Nanobody binder designs against a YgiT-type zinc finger protein

The starting design was a 122-residue nanobody modelled against a YgiT-type zinc finger protein from Chloroflexota, with CDR1 and CDR2 on a target helix and CDR3 along a neighboring strand. Every structure, gain, loss and neutral effect described here was a computational estimate, not a measurement.

Target sequence: MICIVCREAYTTQSLTSIQFERDEFRAMVKKIPAQVCPACGESYLEEGIAEELLKRVQDIMAEGEMDVVLEYR

Starting design: QVQLQESGGGLVQAGGSLRLSCAASGNLSNILYMGWYRQAPGKERELVAGIYTSGHTKYADSVKGRFTISRDNAKNTVYLQMNSLKPEDTAVYYCAVIRLGMANGARLKTYWGQGTQVTVSS

Predicted structure:
Amino acid sequence: MICIVCREAYTTQSLTSIQFERDEFRAMVKKIPAQVCPACGESYLEEGIAEELLKRVQDIMAEGEMDVVLEYR
Amino acid sequence: QVQLQESGGGLVQAGGSLRLSCAASGNLSNILYMGWYRQAPGKERELVAGIYTSGHTKYADSVKGRFTISRDNAKNTVYLQMNSLKPEDTAVYYCAVIRLGMANGARLKTYWGQGTQVTVSS
């Protein structure tokens, strides 16, 4: 798709990382499928992927972990 | 920034009902989730109910069948209908919103309201 932010390039299918922070809890999720703009670097996640990722992170936080790094798949 | 305004709290007798409202304003793009949490004195904040953008809901076991979360997308407002209230439901109830920020790397950020007191007397 054409990048909504910069409108200078088409996005490409790639992998990105997301950070979640709440209070003292921190999570980094790597290797998330996303459309990435090669010109400005903006990442675009599908809503289904973003929601799934949020559900997983909220479950990990409820288990009492403080600092986690995980891969999406 | 997201600003959250809670309302609808108060004092109610056991067996009664209350409806909480949480209105969101500010930057409302990419909201993934809105939820209600509560904290009683001397206890940790706990999930009460949440609703995802897809319409999926989740509830604490202690409130299933008594509480219902819903949202009004036109008003950017989430509601918590609380029925069959018990003294153990007494707490400060907080609204939360989780938003996906895109600039400077994707980040999931939680925004909290100031809380509204619910007191259930016997």
């Amino acid at each position: 798709m054409i990048c909504i932010v910069c409108r200078e390039a088409y996005t490409t299918q790639s992998l990105t990382s997301i950070q979640f922070e709440r209070d003292e809890f921190r999570a980094m999720v790597k290797k998330i499928p996303a459309q990435v703009c090669p010109a400005c670097g903006e990442s675009y996640l599908e809503e289904g992927i973003a929601e799934e990722l949020l559900k997983r992170v909220q479950d990990i936080m409820a288990e009492g972990e403080m600092d986690v790094v995980l891969e999406y798949r | 920034q997201v600003q959250l305004q809670e309302s609808g709290g108060g004092l109610v007798q056991a067996g009664g009902s209350l409806r909480l409202s949480c209105a969101a304003s500010g930057n409302l793009s990419n909201i993934l989730y809105m939820g209600w949490y509560r904290q009683a004195p001397g206890k940790e904040r706990e999930l009460v109910a949440g609703i995802y953008t897809s319409g999926h809901t989740k509830y604490a076991d202690s409130v299933k069948g008594r509480f219902t979360i819903s949202r009004d997308n036109a008003k950017n407002t989430v509601y918590l209908q609380m029925n069959s209230l018990k003294p153990e439901d007494t707490a400060v109830y907080y609204c939360a919103v989780i938003r996906l920020g895109m600039a400077n790397g994707a980040r999931l950020k939680t925004y909290w309201g100031q809380g509204t007191q619910v007191t259930v007397s016997s």

Residues are numbered sequentially along each chain, not by an antibody scheme. The binder's Leu32, Tyr33, Tyr52 and Ile98 gathered around the target's helical Leu54, while binder Ala106 and Leu108 made backbone hydrogen bonds with the target's strand at Gln19. Each trial edited the best design so far, called the reference, and was compared with it.

Trial 1. Leu32Lys and Tyr52Asn replaced a leucine touching target Ala50 and Leu54, and a tyrosine that lay against target Glu51, Leu54 and Lys55 and hydrogen-bonded to Gln58. The predicted effect on binding was strongly unfavorable. No reliable pose emerged. Both edits put polar groups against a hydrophobic patch, a plausible cause, though their shares could not be separated.

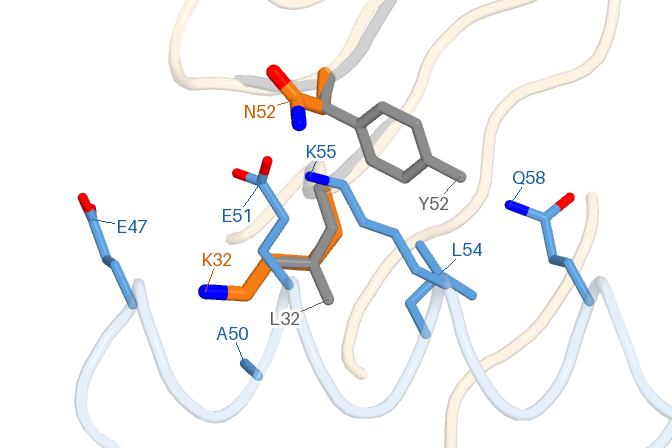
Leu32Lys and Tyr52Asn, laid onto the earlier pose near target Ala50, Leu54 and Gln58, with old side chains gray, new ones orange and target residues blue. In every panel, a dashed line is a polar contact in that particular model; only those that persist from model to model count as bonds in the text.

Trial 2. Tyr33Ser removed a ring that rested on target Leu54. Put simply, the binder was predicted to stick far less tightly. It could not be placed with confidence, probably because serine was too short and polar to cover the leucine.

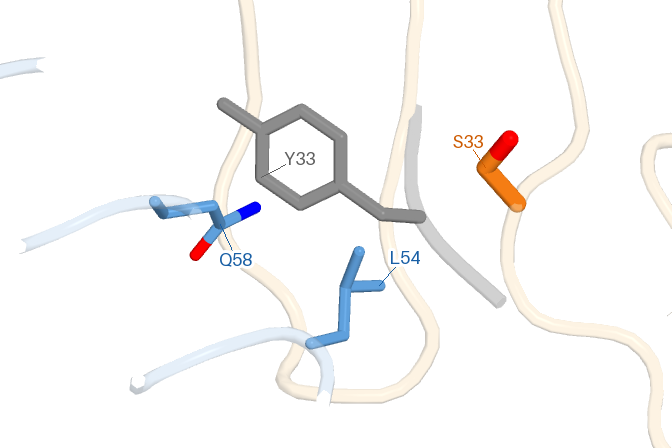
Tyr33Ser beside target Leu54 and Gln58.

Trial 3. Thr110Ala shortened a CDR3 side chain that leaned on target Arg22. The computed verdict was a large loss. The model found no dependable pose, suggesting that the arginine needed a polar partner or more contact than a methyl group offered.

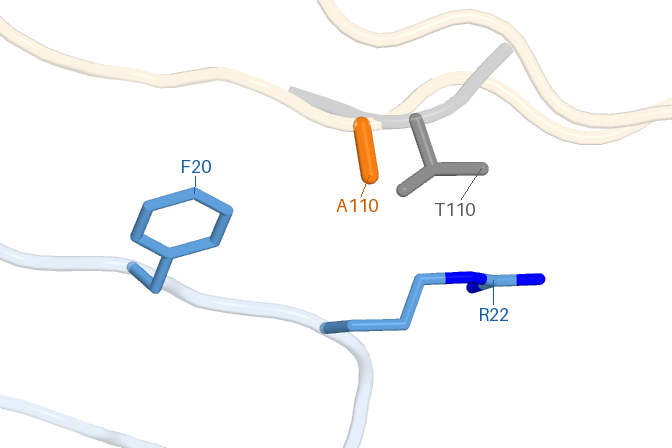
Thr110Ala beside target Phe20 and Arg22.

Trial 4. Thr110Asp gave the same neighbor of target Arg22 a negative charge. For predicted binding this was favorable, and the variant became the reference. Aspartate kept the contact and added a salt bridge to Arg22, the likely source of the gain. Elsewhere, binder Tyr33 reached target Gln58, while binder Arg107 lost its salt bridge to target Glu21.

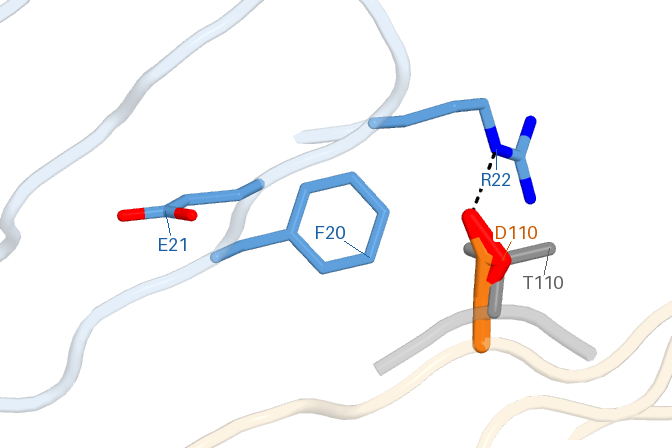
Thr110Asp beside target Phe20, Glu21 and Arg22.

Trial 5. Tyr33Phe and Leu108Phe altered a tyrosine touching target Leu54 and Gln58, and a leucine lying on target Ile18 and Phe20. The binder was expected to hold on more tightly, and both edits were carried forward. Phe33 retained only Leu54. Phe108 kept the leucine's contacts and backbone pairing and also reached target Leu53 and Leu54. Filling the hydrophobic space between strand and helix seemed the likelier benefit, but neither edit was tested alone.

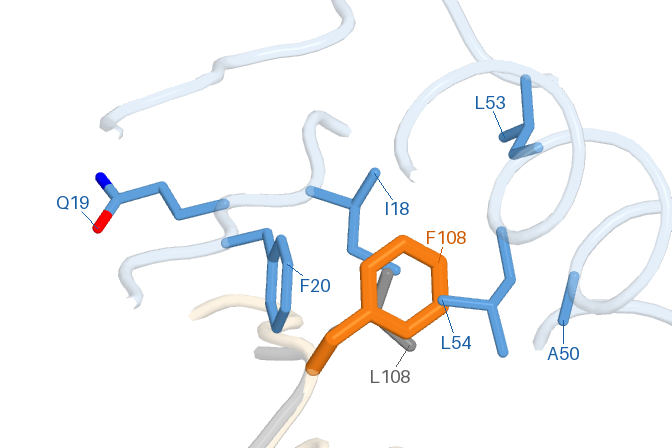
Leu108Phe among target Ile18, Phe20, Leu53 and Leu54.

Trial 6. Leu32Trp, Phe33Gln and Phe108Asn changed three residues touching target Leu54, the last of which also spanned to the strand. The calculation returned a large loss. The binder adopted a different pose, with Trp32 in a patch including target Phe20, Phe25 and Met61, Gln33 hydrogen-bonded to target Arg22, and Asn108 to the backbone of target Glu21. These contacts apparently could not replace the original hydrophobic cluster and strand pairing.

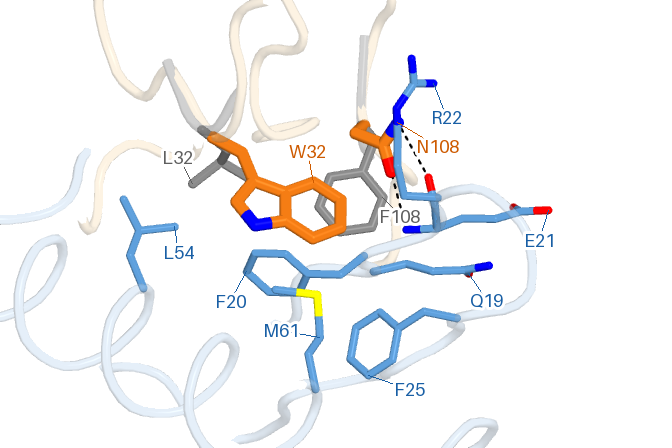
Leu32Trp and Phe108Asn, with the old binder laid onto the new pose, near target Phe20, Glu21, Phe25 and Met61.

Trial 7. Phe33Trp, Arg107Gly and Asp110Gly replaced the binder's contacts with target Leu54, Gln19, and Phe20 and Arg22, respectively. The modelled effect was highly unfavorable. No credible pose remained. Removing the aspartate's charge, loosening CDR3 with glycines and crowding position 33 could each have contributed.

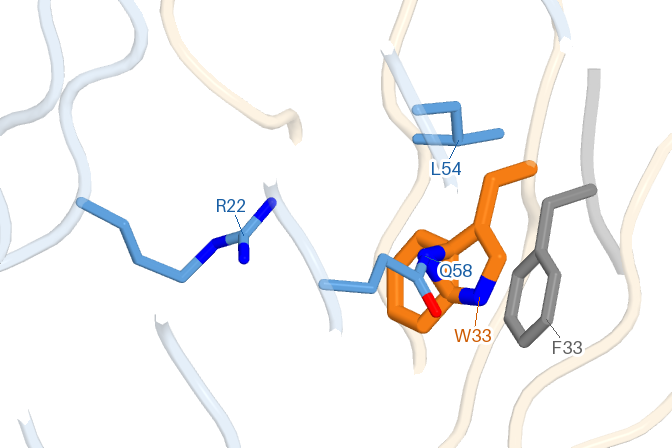
Phe33Trp beside target Arg22, Leu54 and Gln58.

Trial 8. Ser54Leu, Arg107Lys and Phe108Ala changed a serine hydrogen-bonded to target Glu51, an arginine bonded to target Gln19, and the ring between strand and helix. In short, the predicted grip was much weaker. The new leucine touched target Glu47 instead of Glu51, and Lys107 merely rested on Gln19. Ala108 kept its backbone pairing but otherwise touched only target Phe20, and binder Leu32 left the helix. Lost hydrophobic packing and the missing serine bonds were both plausible causes.

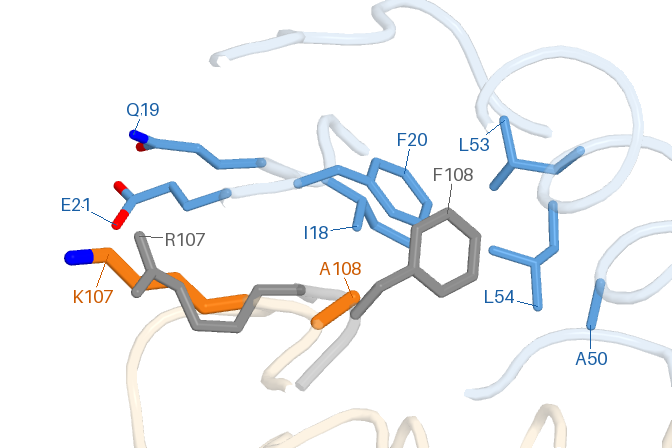
Phe108Ala and Arg107Lys near target Ile18, Gln19, Phe20 and Leu54.

Trial 9. Ala106Pro and Arg107Ser edited an alanine that touched target Ile18 and paired with the Gln19 backbone, and the arginine bonded to Gln19. The computed verdict was neutral, so the reference stood. Pro106 preserved the alanine's contacts and added target Ser43 and Leu45, while Ser107 touched Gln19 without a hydrogen bond. The arginine's bond appeared dispensable, unless the proline compensated.

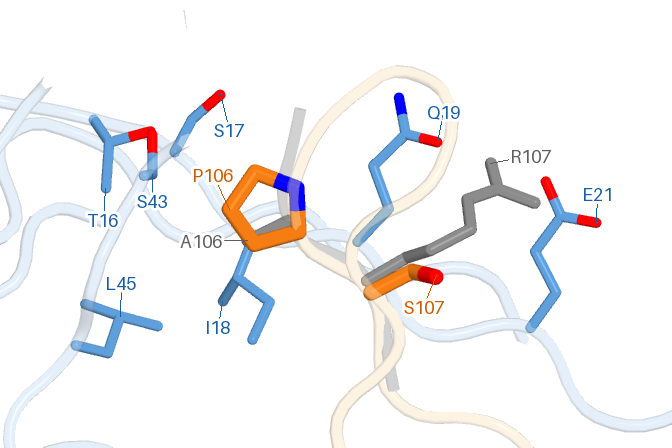
Ala106Pro and Arg107Ser near target Ile18, Gln19, Ser43 and Leu45.

Trial 10. Leu100Asn and Met102Glu made polar two CDR3 residues that sat on target Ile18 and Tyr44, respectively. For predicted binding, the pair was very unfavorable. Asn100 only grazed target Leu45 and Ala50, Glu102 hardly met target Glu42, and binder Ala106 and Arg107 lost their bonds to target Gln19. Weaker hydrophobic anchoring, perhaps with repulsion between the glutamates, may have displaced the loop.

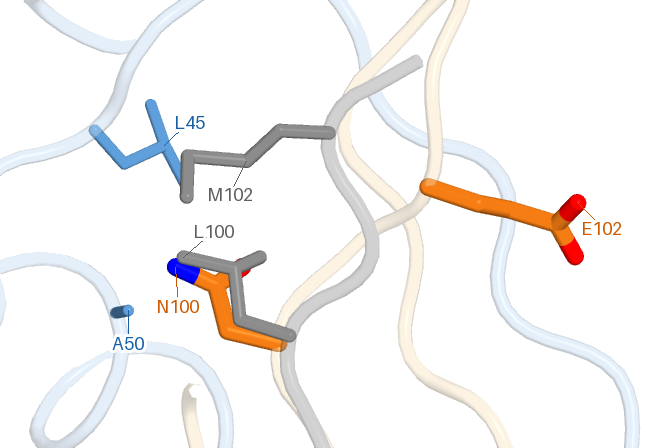
Met102Glu and Leu100Asn, with the old binder laid onto the new pose, near target Leu45 and Ala50.

Trial 11. Thr53Ile, Ile98Val and Arg107Lys altered residues touching target Glu47, Leu54 and Gln19, respectively. The binder was expected to stick about as before, and the edits were not kept. Each new side chain met the same partner, although lysine lacked the arginine's hydrogen bond. This tolerance of Lys107 pointed to the other edits as the trouble in trial 8.

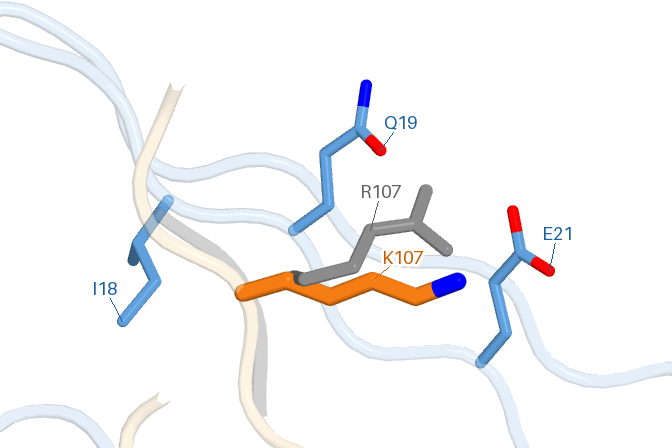
Arg107Lys beside target Ile18, Gln19 and Glu21.

Trial 12. Asn30His, Phe33Tyr and Thr53Lys changed an asparagine with no stable target contact, the ring on target Leu54, and a threonine against target Glu47. The computed verdict was a gain, and all three entered the reference. His30 hydrogen-bonded to Glu47, Lys53 formed a salt bridge with it, and the restored Tyr33 again reached target Gln58. Complementing the glutamate probably helped, though no edit was isolated.

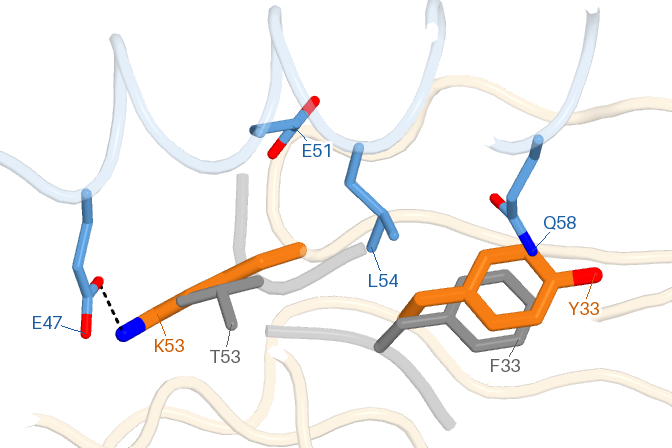
Phe33Tyr and Thr53Lys near target Glu47, Leu54 and Gln58.

Trial 13. Phe108Val and Asp110Val replaced the ring contacting target Ile18, Phe20, Ala50, Leu53 and Leu54, and the salt bridge to target Arg22. The predicted effect was sharply unfavorable. The binder had no trustworthy pose, presumably because valine could supply neither the ring's reach nor the aspartate's charge.

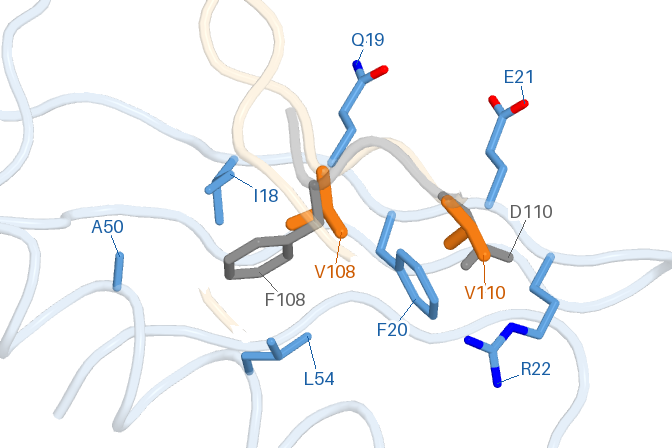
Phe108Val and Asp110Val, laid onto the earlier pose, near target Ile18, Phe20, Arg22 and Leu54.

Trial 14. Tyr52Arg exchanged the ring that lay across target Glu51, Leu54 and Lys55 and bonded to Gln58. Put simply, the binder was predicted to attach far more weakly. Arginine still touched Lys55 and bonded to Gln58 but lost Glu51 and Leu54, and binder Ala106 lost its backbone bond to target Gln19. The ring's broad packing seemed to matter beyond its hydrogen bond, consistent with trial 1.

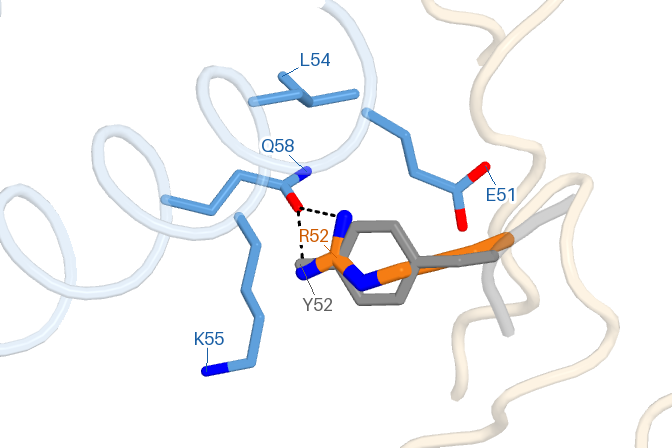
Tyr52Arg beside target Glu51, Leu54, Lys55 and Gln58.

Trial 15. Ala106Pro, now alone, replaced the alanine on target Ile18 and Gln19. The calculation showed little change, and alanine stayed. Proline kept both contacts and added target Ser43. Since proline has no amide hydrogen, the surviving backbone bond presumably used its carbonyl.

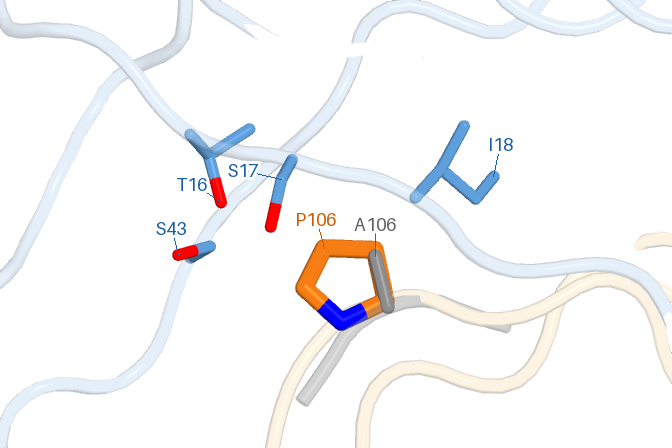
Ala106Pro near target Ser17, Ile18 and Ser43.

Trial 16. His56Asp put an acid where histidine had rested on target Lys55. It had essentially no effect on predicted binding and was not adopted. Aspartate formed a salt bridge with Lys55 but also sat near target Glu51, so attraction and repulsion may have cancelled.

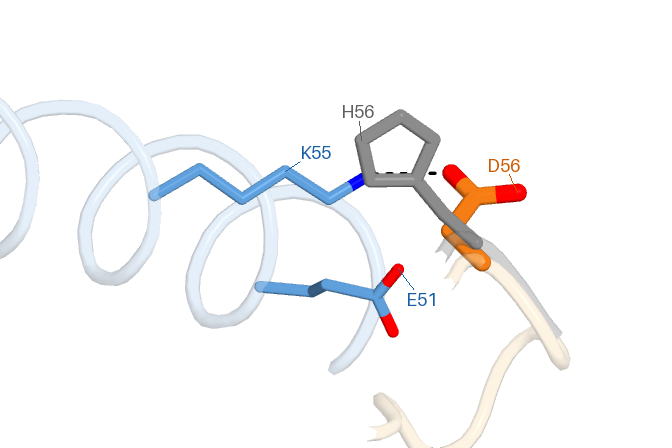
His56Asp beside target Glu51 and Lys55.

Trial 17. Lys53Leu and Ile98Met changed the lysine paired with target Glu47 and an isoleucine touching target Phe20 and Leu54. The binder was expected to hold much less tightly. Met98 kept both partners, but Leu53 of the binder only rested on Glu47, and binder His30 lost its bond there. Losing these polar links probably contributed. However, uncharged residues at position 53 had served earlier, so the contacts did not fully explain the size of the drop.

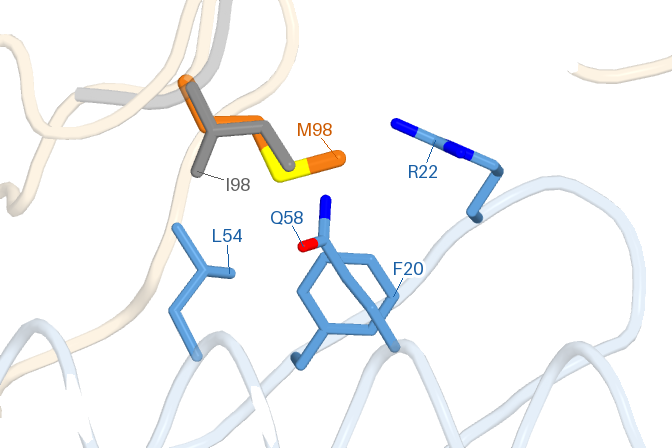
Ile98Met near target Phe20, Arg22, Leu54 and Gln58.

Trial 18. Leu32Ser shrank a side chain that lay on target Glu47, Ala50 and Leu54. The computed verdict was a loss. Serine scarcely reached Leu54, binder His30 lost its bond to Glu47, and binder Phe108 lost target Leu53. Leucine likely both covered the helix and steadied its neighbors.

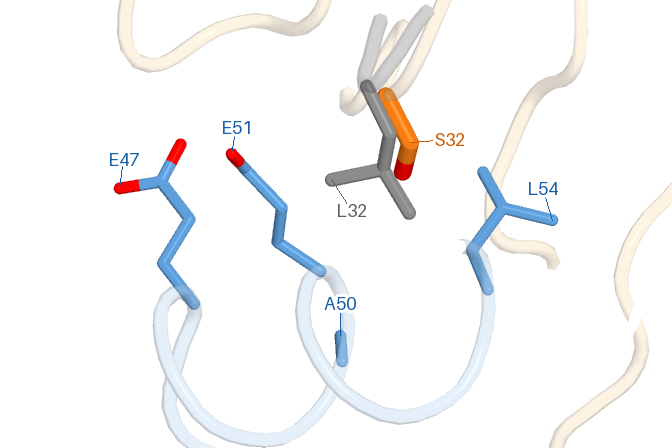
Leu32Ser beside target Glu47, Ala50 and Leu54.

The best design was the reference from trial 12, carrying Asn30His, Thr53Lys, Leu108Phe and Thr110Asp. It was predicted to bind far better than the start, with a confidently modelled interface.

Final design: QVQLQESGGGLVQAGGSLRLSCAASGNLSHILYMGWYRQAPGKERELVAGIYKSGHTKYADSVKGRFTISRDNAKNTVYLQMNSLKPEDTAVYYCAVIRLGMANGARFKDYWGQGTQVTVSS

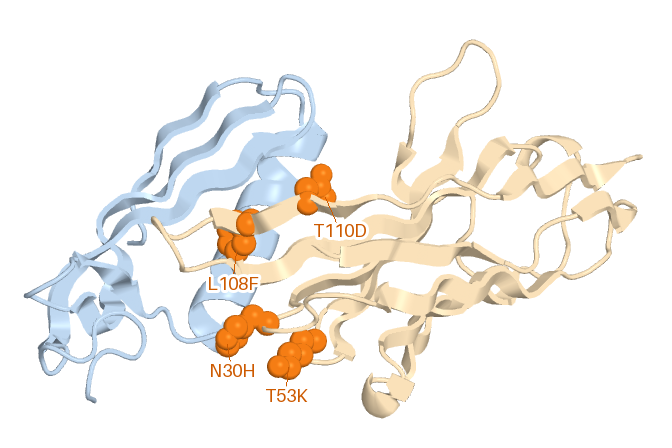
The whole final complex, with the target pale blue, the binder pale orange and side chains that differ from the start as orange spheres.

The predictions favored hydrophobic cover around target Leu54, Ile18 and Phe20: leucine at binder position 32, tyrosine or phenylalanine at 33, tyrosine at 52 and phenylalanine at 108, with CDR3 paired to the backbone of target Gln19. Around that core they favored aspartate at binder 110 for target Arg22 and, as a jointly tested pair, histidine at 30 and lysine at 53 for target Glu47. Weaker evidence, from combined edits, supported keeping binder Ser54 for target Glu51 and hydrophobic residues at 100 and 102.

Binder positions 56, 106 and 107 tolerated some change without predicted benefit. The predictions argued against small or strongly polar replacements in the core, small nonpolar residues at 110, and trading a well-seated ring for a side chain that kept its hydrogen bond but lost much of its packing.